# Side-chain replacements in a minibinder against a YiiD C-terminal domain-containing protein

The target was a bacterial YiiD C-terminal domain-containing protein.

Target sequence: SVLTLSGWALVSLRLRLAGHDAEVYVADSNLRYLAPVYEDLHAHAEAAEATGWDAFLNTFRQRRKARISIIATRPGADGKPAAEFSGRFVAFAKG

Starting binder sequence: GPEYRLRVRLTDEDGETVVVYFDELITADQLLRLEALRPRHFEGISSIEFELVDEDGEIVETVTNEQ

Structure prediction before any mutation:
Amino acid sequence: SVLTLSGWALVSLRLRLAGHDAEVYVADSNLRYLAPVYEDLHAHAEAAEATGWDAFLNTFRQRRKARISIIATRPGADGKPAAEFSGRFVAFAKG
Amino acid sequence: GPEYRLRVRLTDEDGETVVVYFDELITADQLLRLEALRPRHFEGISSIEFELVDEDGEIVETVTNEQ
């Protein structure tokens, strides 16, 4: 559940830092549990493609709406992923 | 101004935390503009804490957003 929130926070942060006030929603998602999680663990979220942020921000600036694919992972006790998230987020400009 | 890495701490209503690391570099002034972020989409999250971390791993600024 927090993997989806981490993706939402990343997209919202990127828009806010670029000077935009936006509403961000999950369009679709896939969550996979790969191993038991026994402790509080860190999550790492990033754009699925290297050029994803540039395209996303350019489209949002021009169209006031844009989509971006995000991956997020939660490491397990051995350092390998224990959970994986992939999904698309959609942002709409306010006002 | 100096730039720092962002770390986001999410705490649920049971007190469990998840820390999300971002490669994003931001300034302390930019951090203050994150106060509008809310955990409303994910019921069960009681707080979001935004932390700036320097290259030595020290937290230099914090903004906490609670319900």

All structures and outcomes described here were predicted by computation, and none was tested experimentally.

## The binder's strands and adjoining loops

The first mutant, L6E+L37R+F42W, put charges in place of leucines in the binder's first strand and in a loop, and enlarged an aromatic loop residue. The old residues had no assignable contacts, because the starting design could not be placed reliably on the target. The result was a predicted loss, and the starting design remained the template, the best design so far. The mutant could not be placed either. Losing two hydrophobic side chains may have been costly, but the three effects could not be separated.

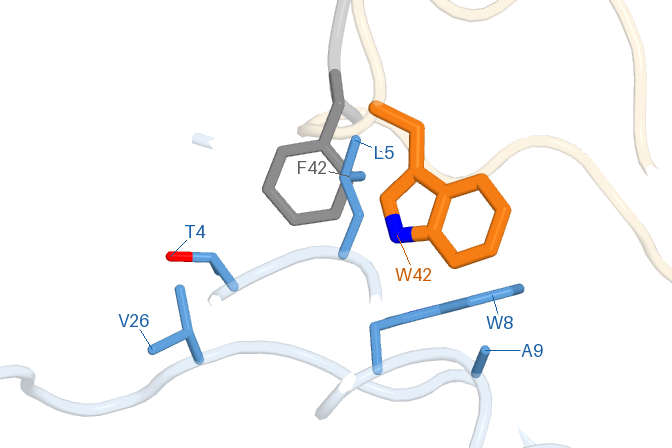
Close-up of F42W with target T4, L5, W8, A9 and V26, showing the old side chain in gray, the new one in orange and target residues in blue. The close-ups each come from a single predicted structure, whose polar contacts are dashed; a bond that most other predictions lack is treated as absent in the text.

Y21E exchanged a tyrosine in the binder's second strand, with no known partner on the target, for a glutamate. The prediction was essentially unchanged, and the tyrosine was kept. The binding mode stayed unresolved, so this result said little about whether a formed interface would tolerate the charge.

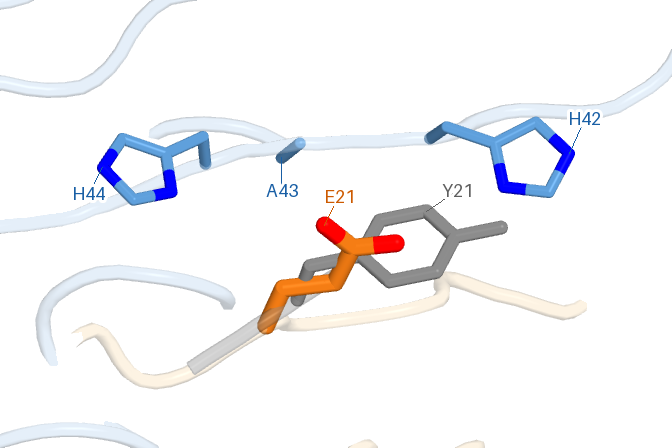
Y21E is shown with target H42, A43 and H44.

In the same strand, V19L lengthened a valine whose contacts were likewise undefined. There was neither a predicted gain nor a loss, and the replacement was not retained. L19 did rest against target H42, and its backbone formed a hydrogen bond with that of target A43. This suggested pairing between binder and target strands, an interaction that does not specifically require leucine.

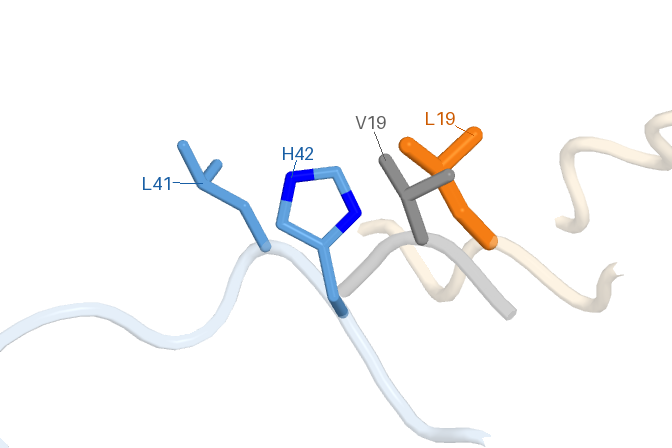
V19L is shown beside target L41 and H42.

V19S gave that same unplaced valine a small, polar substitute. This mutant also came out about level with the template and was set aside. No dependable contacts emerged for the serine. Neither a longer nor a smaller side chain at position 19 was therefore enough to improve this template.

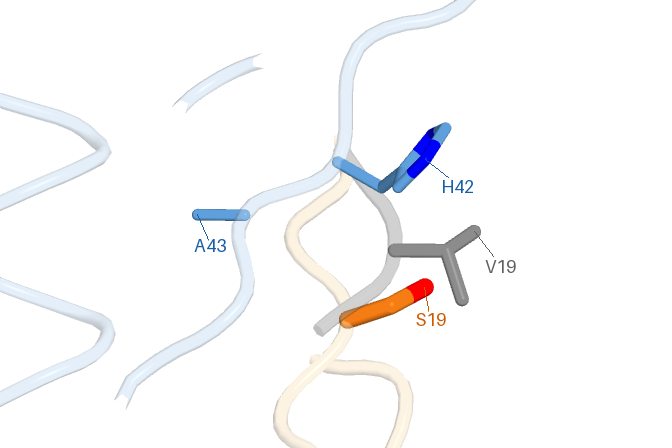
V19S is shown with target H42 and A43.

E16G+V20A+I26M trimmed two side chains of the second strand and made a loop residue unbranched, all at positions without established contacts. A predicted loss followed, leaving the template as it was. The mutant's position on the target remained uncertain. Glycine and alanine favor strands less than valine does, so the strand may have been loosened, although no single replacement could be blamed.

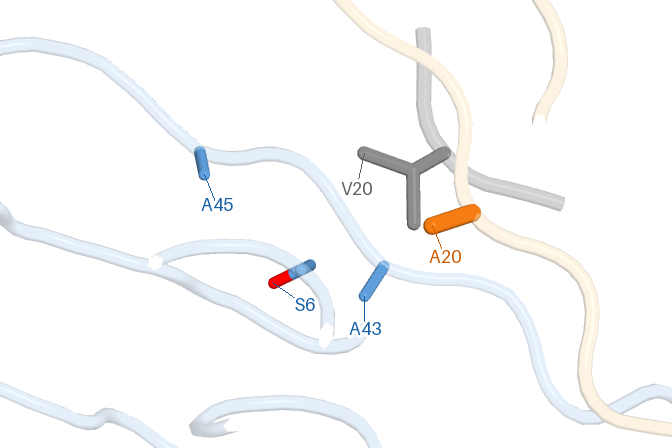
Close-up of V20A with target S6, A43 and A45.

T17E+V18A+E24L added a charge to the second strand, shortened the adjacent valine and removed a charge from the following loop. None of the original residues had a defined partner. The predicted outcome was neutral, and none of the three was carried forward. In the mutant, E17 grazed target L41, A18 met target V2, and L24 lay against target L13. These contacts pointed to a possible site spanning the target's first helix and a nearby loop, but brought no net benefit.

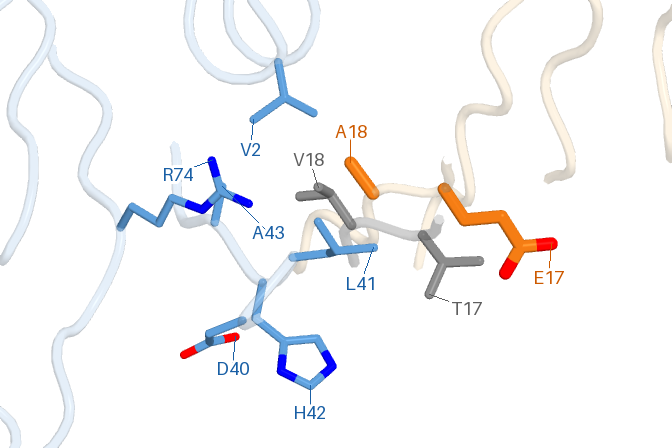
V18A and T17E are shown with target V2, D40, L41, H42, A43 and R74.

L10Y introduced a hydroxyl-bearing aromatic ring into the first strand, where the leucine's contacts were unknown. It produced a predicted loss and was discarded. With no trustworthy placement of the mutant, contacts could not explain the result. One possibility was that the hydroxyl entered nonpolar surroundings without a hydrogen-bonding partner.

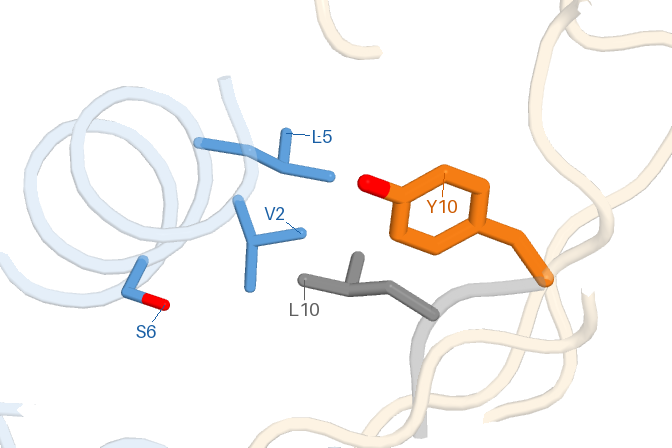
L10Y is shown with target V2, L5 and S6.

## The binder's helix, its following loop and the two strands

E24Q+L34P+L37F neutralized a loop glutamate, put proline into the binder's helix and made a loop leucine aromatic. The template offered no reliable contacts for any of them. This combination also gave a predicted loss and was dropped. Its binding mode was unresolved, but proline was a plausible cause, since it lacks the backbone NH used in helical hydrogen bonds.

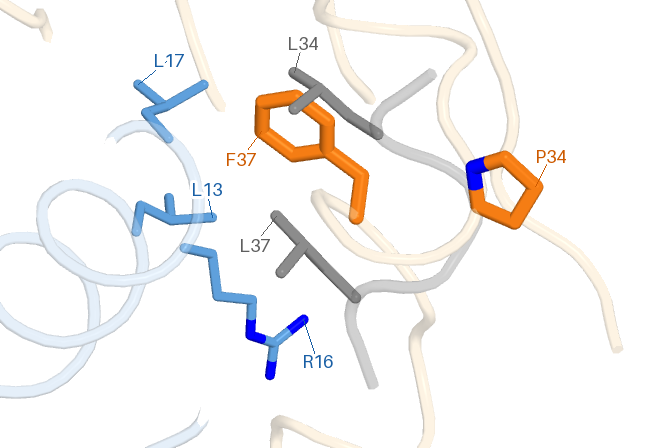
L37F and L34P are shown with target L13, R16 and L17, with the old binder laid onto the new pose.

L37F was then examined alone, again replacing a leucine with no assigned partner. It made no appreciable predicted difference, and leucine stayed in the template. The phenylalanine gained no reliable contacts. Its neutrality suggested that the preceding loss involved E24Q, L34P or the combination as a whole.

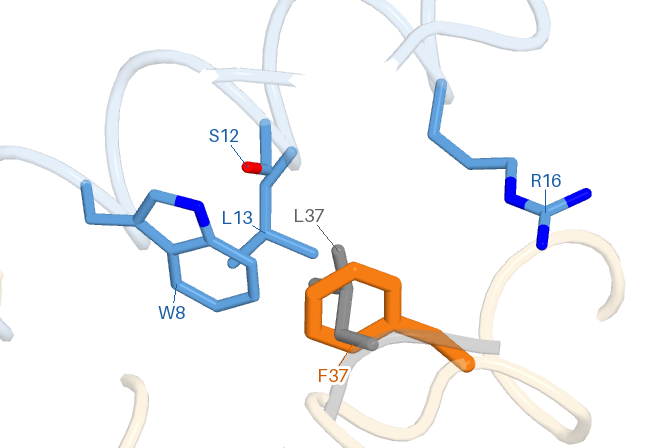
L37F is shown with target W8, S12, L13 and R16.

L6A+V18T+I59V shortened a leucine in the first strand, added a hydroxyl in the second and trimmed a distant loop isoleucine. What these residues had touched was undetermined. The mutant matched the template in the prediction and was not adopted. It too lacked a settled position on the target, so the tolerance of these replacements revealed little about the interface.

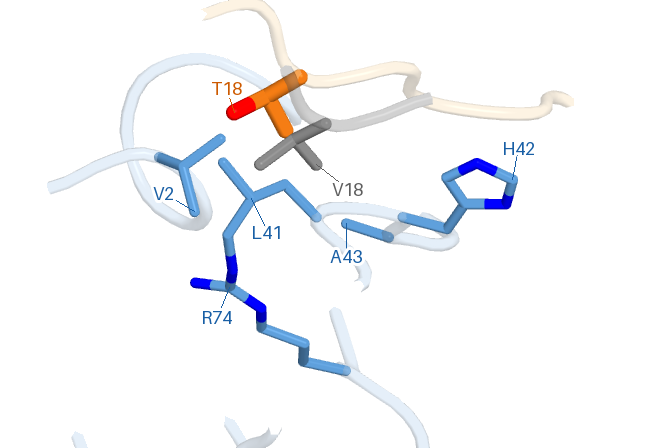
Close-up of V18T with target V2, L41, H42, A43 and R74.

E16R reversed the charge of a second-strand residue that had no established contact. Again the prediction hardly moved, and the glutamate was retained. Arginine can pair with acidic side chains, but no such interaction could be assigned with confidence.

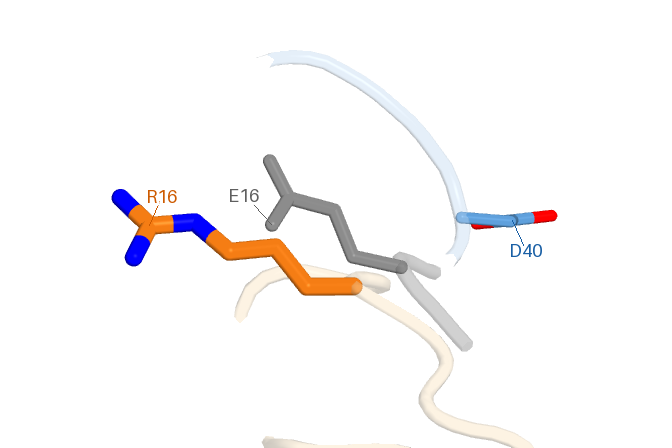
E16R is shown with target D40.

L10F+V20A+L37I placed an aromatic ring in the first strand, shortened a side chain in the second and moved the branch point of a loop side chain toward the backbone. The three old residues had no defined contacts. This mutant gave a predicted gain and became the template.

The binder now had a credible placement along the target's first helix. F10 lay against target L5 and A9, A20 against target S6, and I37 against target W8, S12, L13 and R16. Phenylalanine may have suited this nonpolar patch better than the earlier tyrosine because it has no hydroxyl to bury, while alanine may have let the strand approach closely. No replacement could be credited alone, however, and V20A had also been part of an unfavorable combination.

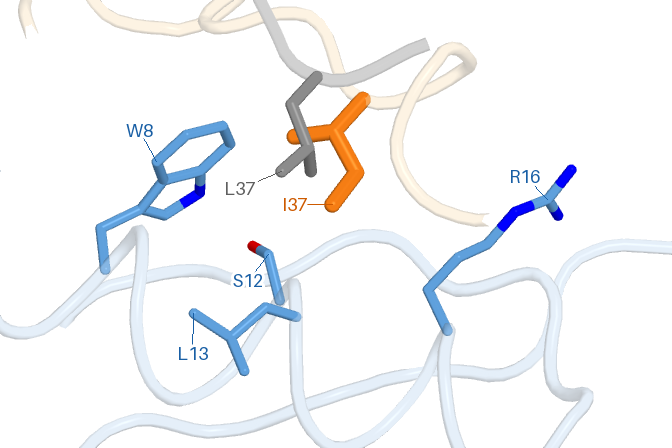
L37I is shown with target W8, S12, L13 and R16.

L34R+I37L+F42L altered three hydrophobic residues of the new template. In the binder's helix, L34 had touched target L13, R16 and L17. In the following loop, I37 had covered target W8, S12, L13 and R16, and F42 had rested on target T4, L5 and W8. The predicted loss was large, and all three template residues were kept.

The mutant could no longer be placed reliably. Arginine at position 34 would bring a positive charge toward two target leucines and an arginine, leucine at 42 would offer less surface than phenylalanine, and I37L undid one of the preceding replacements. Any or all of these could have disrupted the fit along the helix.

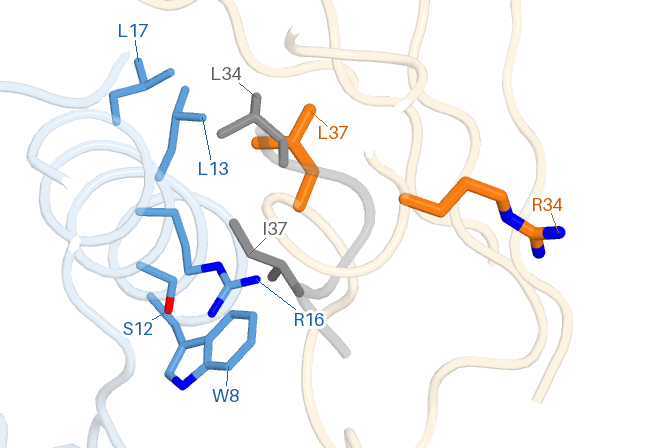
I37L and L34R are shown with target W8, S12, L13, R16 and L17.

## The binder's sheet and the loop after its second strand

V18S replaced a second-strand valine that had touched target V2 and L41. A predicted gain resulted, and the serine was carried into the template. S18 kept the contact with target V2 and gave up the one with L41, while binder A20 gained a contact with target A43. The smaller side chain may have allowed the strand to settle closer to the target's strand. Alanine and threonine here had appeared only in neutral combinations on the starting design, so a specific need for serine was not established.

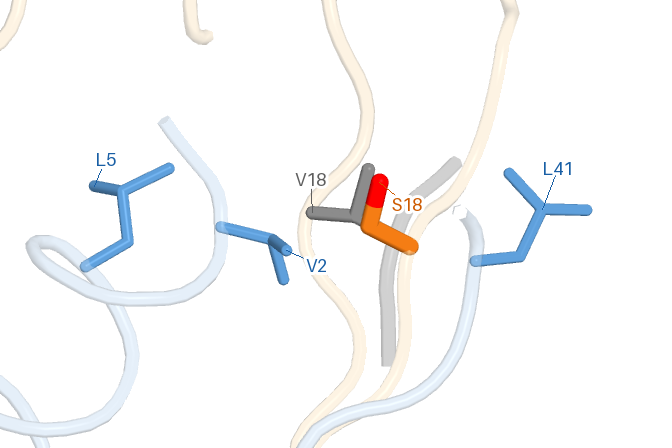
V18S is shown with target V2, L5 and L41.

E24R reversed the charge of a loop glutamate that had lain against target R14 and formed a salt bridge with it. The mutant showed a large predicted loss, so E24 was retained. R24 stood close to target R14, probably turning attraction into repulsion. Elsewhere, binder F10 lost contact with target S6, and target A45 lost both its backbone hydrogen bond to binder Y21 and its contact with binder F22. The disturbance thus appeared to extend into the strand pairing. The earlier leucine and glutamine at position 24 had been combined with other replacements in a poorly placed template, and did not test this salt bridge cleanly.

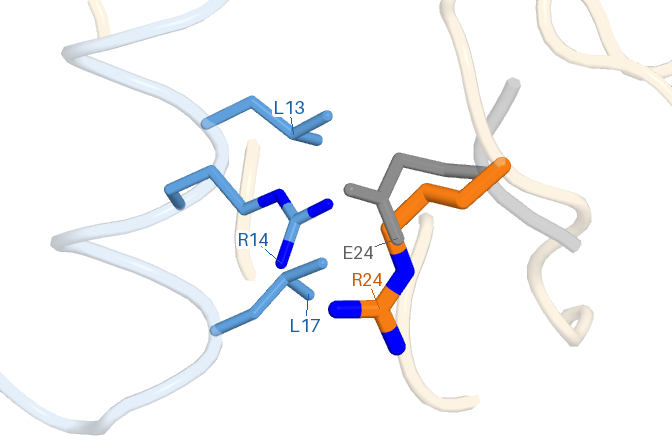
E24R is shown with target L13, R14 and L17.

V8A shortened a first-strand valine that had made no consistent contact with the target. It brought a large predicted gain, and the mutant became the template. A8 made no consistent contact either, and binder Q30 lost its contact with target L17. The contacts did not explain the gain, which may have arisen indirectly from altered packing within the binder.

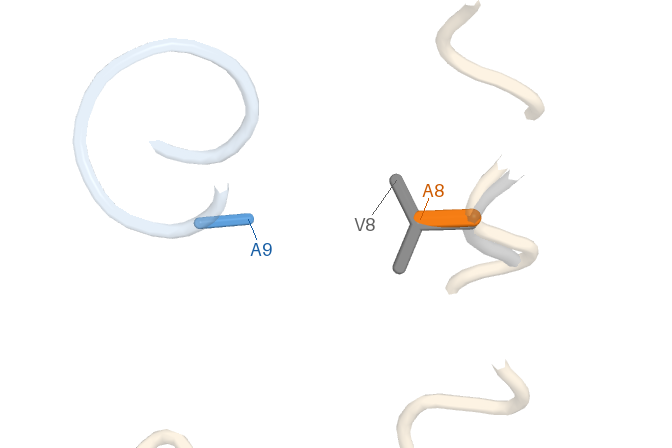
V8A is shown with target A9.

## The resulting interface

The best design overall was V8A+L10F+V18S+V20A+L37I. It showed a large predicted gain over the starting design, and its interface was modelled with confidence.

Final binder sequence: GPEYRLRARFTDEDGETSVAYFDELITADQLLRLEAIRPRHFEGISSIEFELVDEDGEIVETVTNEQ

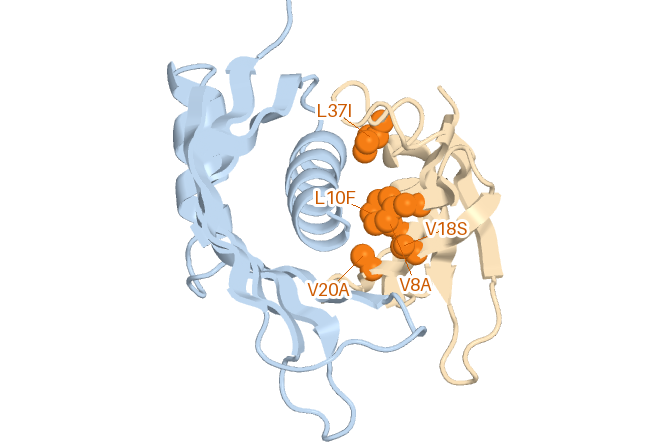
The whole final complex is shown with the target in pale blue, the binder in pale orange and side chains that differ from the start as orange spheres.

The predictions favored hydrophobic coverage of the target's first helix. Binder F10 covered target V2, L5, S6 and A9, with F42 and I45 also meeting target L5. Binder I37, P39 and F42 gathered around target W8, while L6, F22, L34 and I37 converged on target L13. At the far end of that helix, binder R33 hydrogen-bonded to the backbone of target L17, and the backbone of binder E35 to target R16.

Beside the helix, the modelled interface relied on strand pairing, with the backbones of binder V19 and Y21 bonded to target A43 and that of Y21 also to target A45. Binder D23 added a hydrogen bond to target H44, and E24 supplied the salt bridge to target R14. Two like-charge approaches remained untested: binder D23 near target E46, and binder R40 near target K94.

Overall, the predictions favored small side chains at binder positions 8 and 18 and an acidic one at 24, each supported by a single replacement. With support only from combined replacements, they favored phenylalanine at 10 and 42, alanine at 20, leucine at 34 and isoleucine at 37. They disfavored a positive charge facing target R14, tyrosine at position 10 in the starting design, and combinations that put charge or proline into the hydrophobic face covering the target's helix.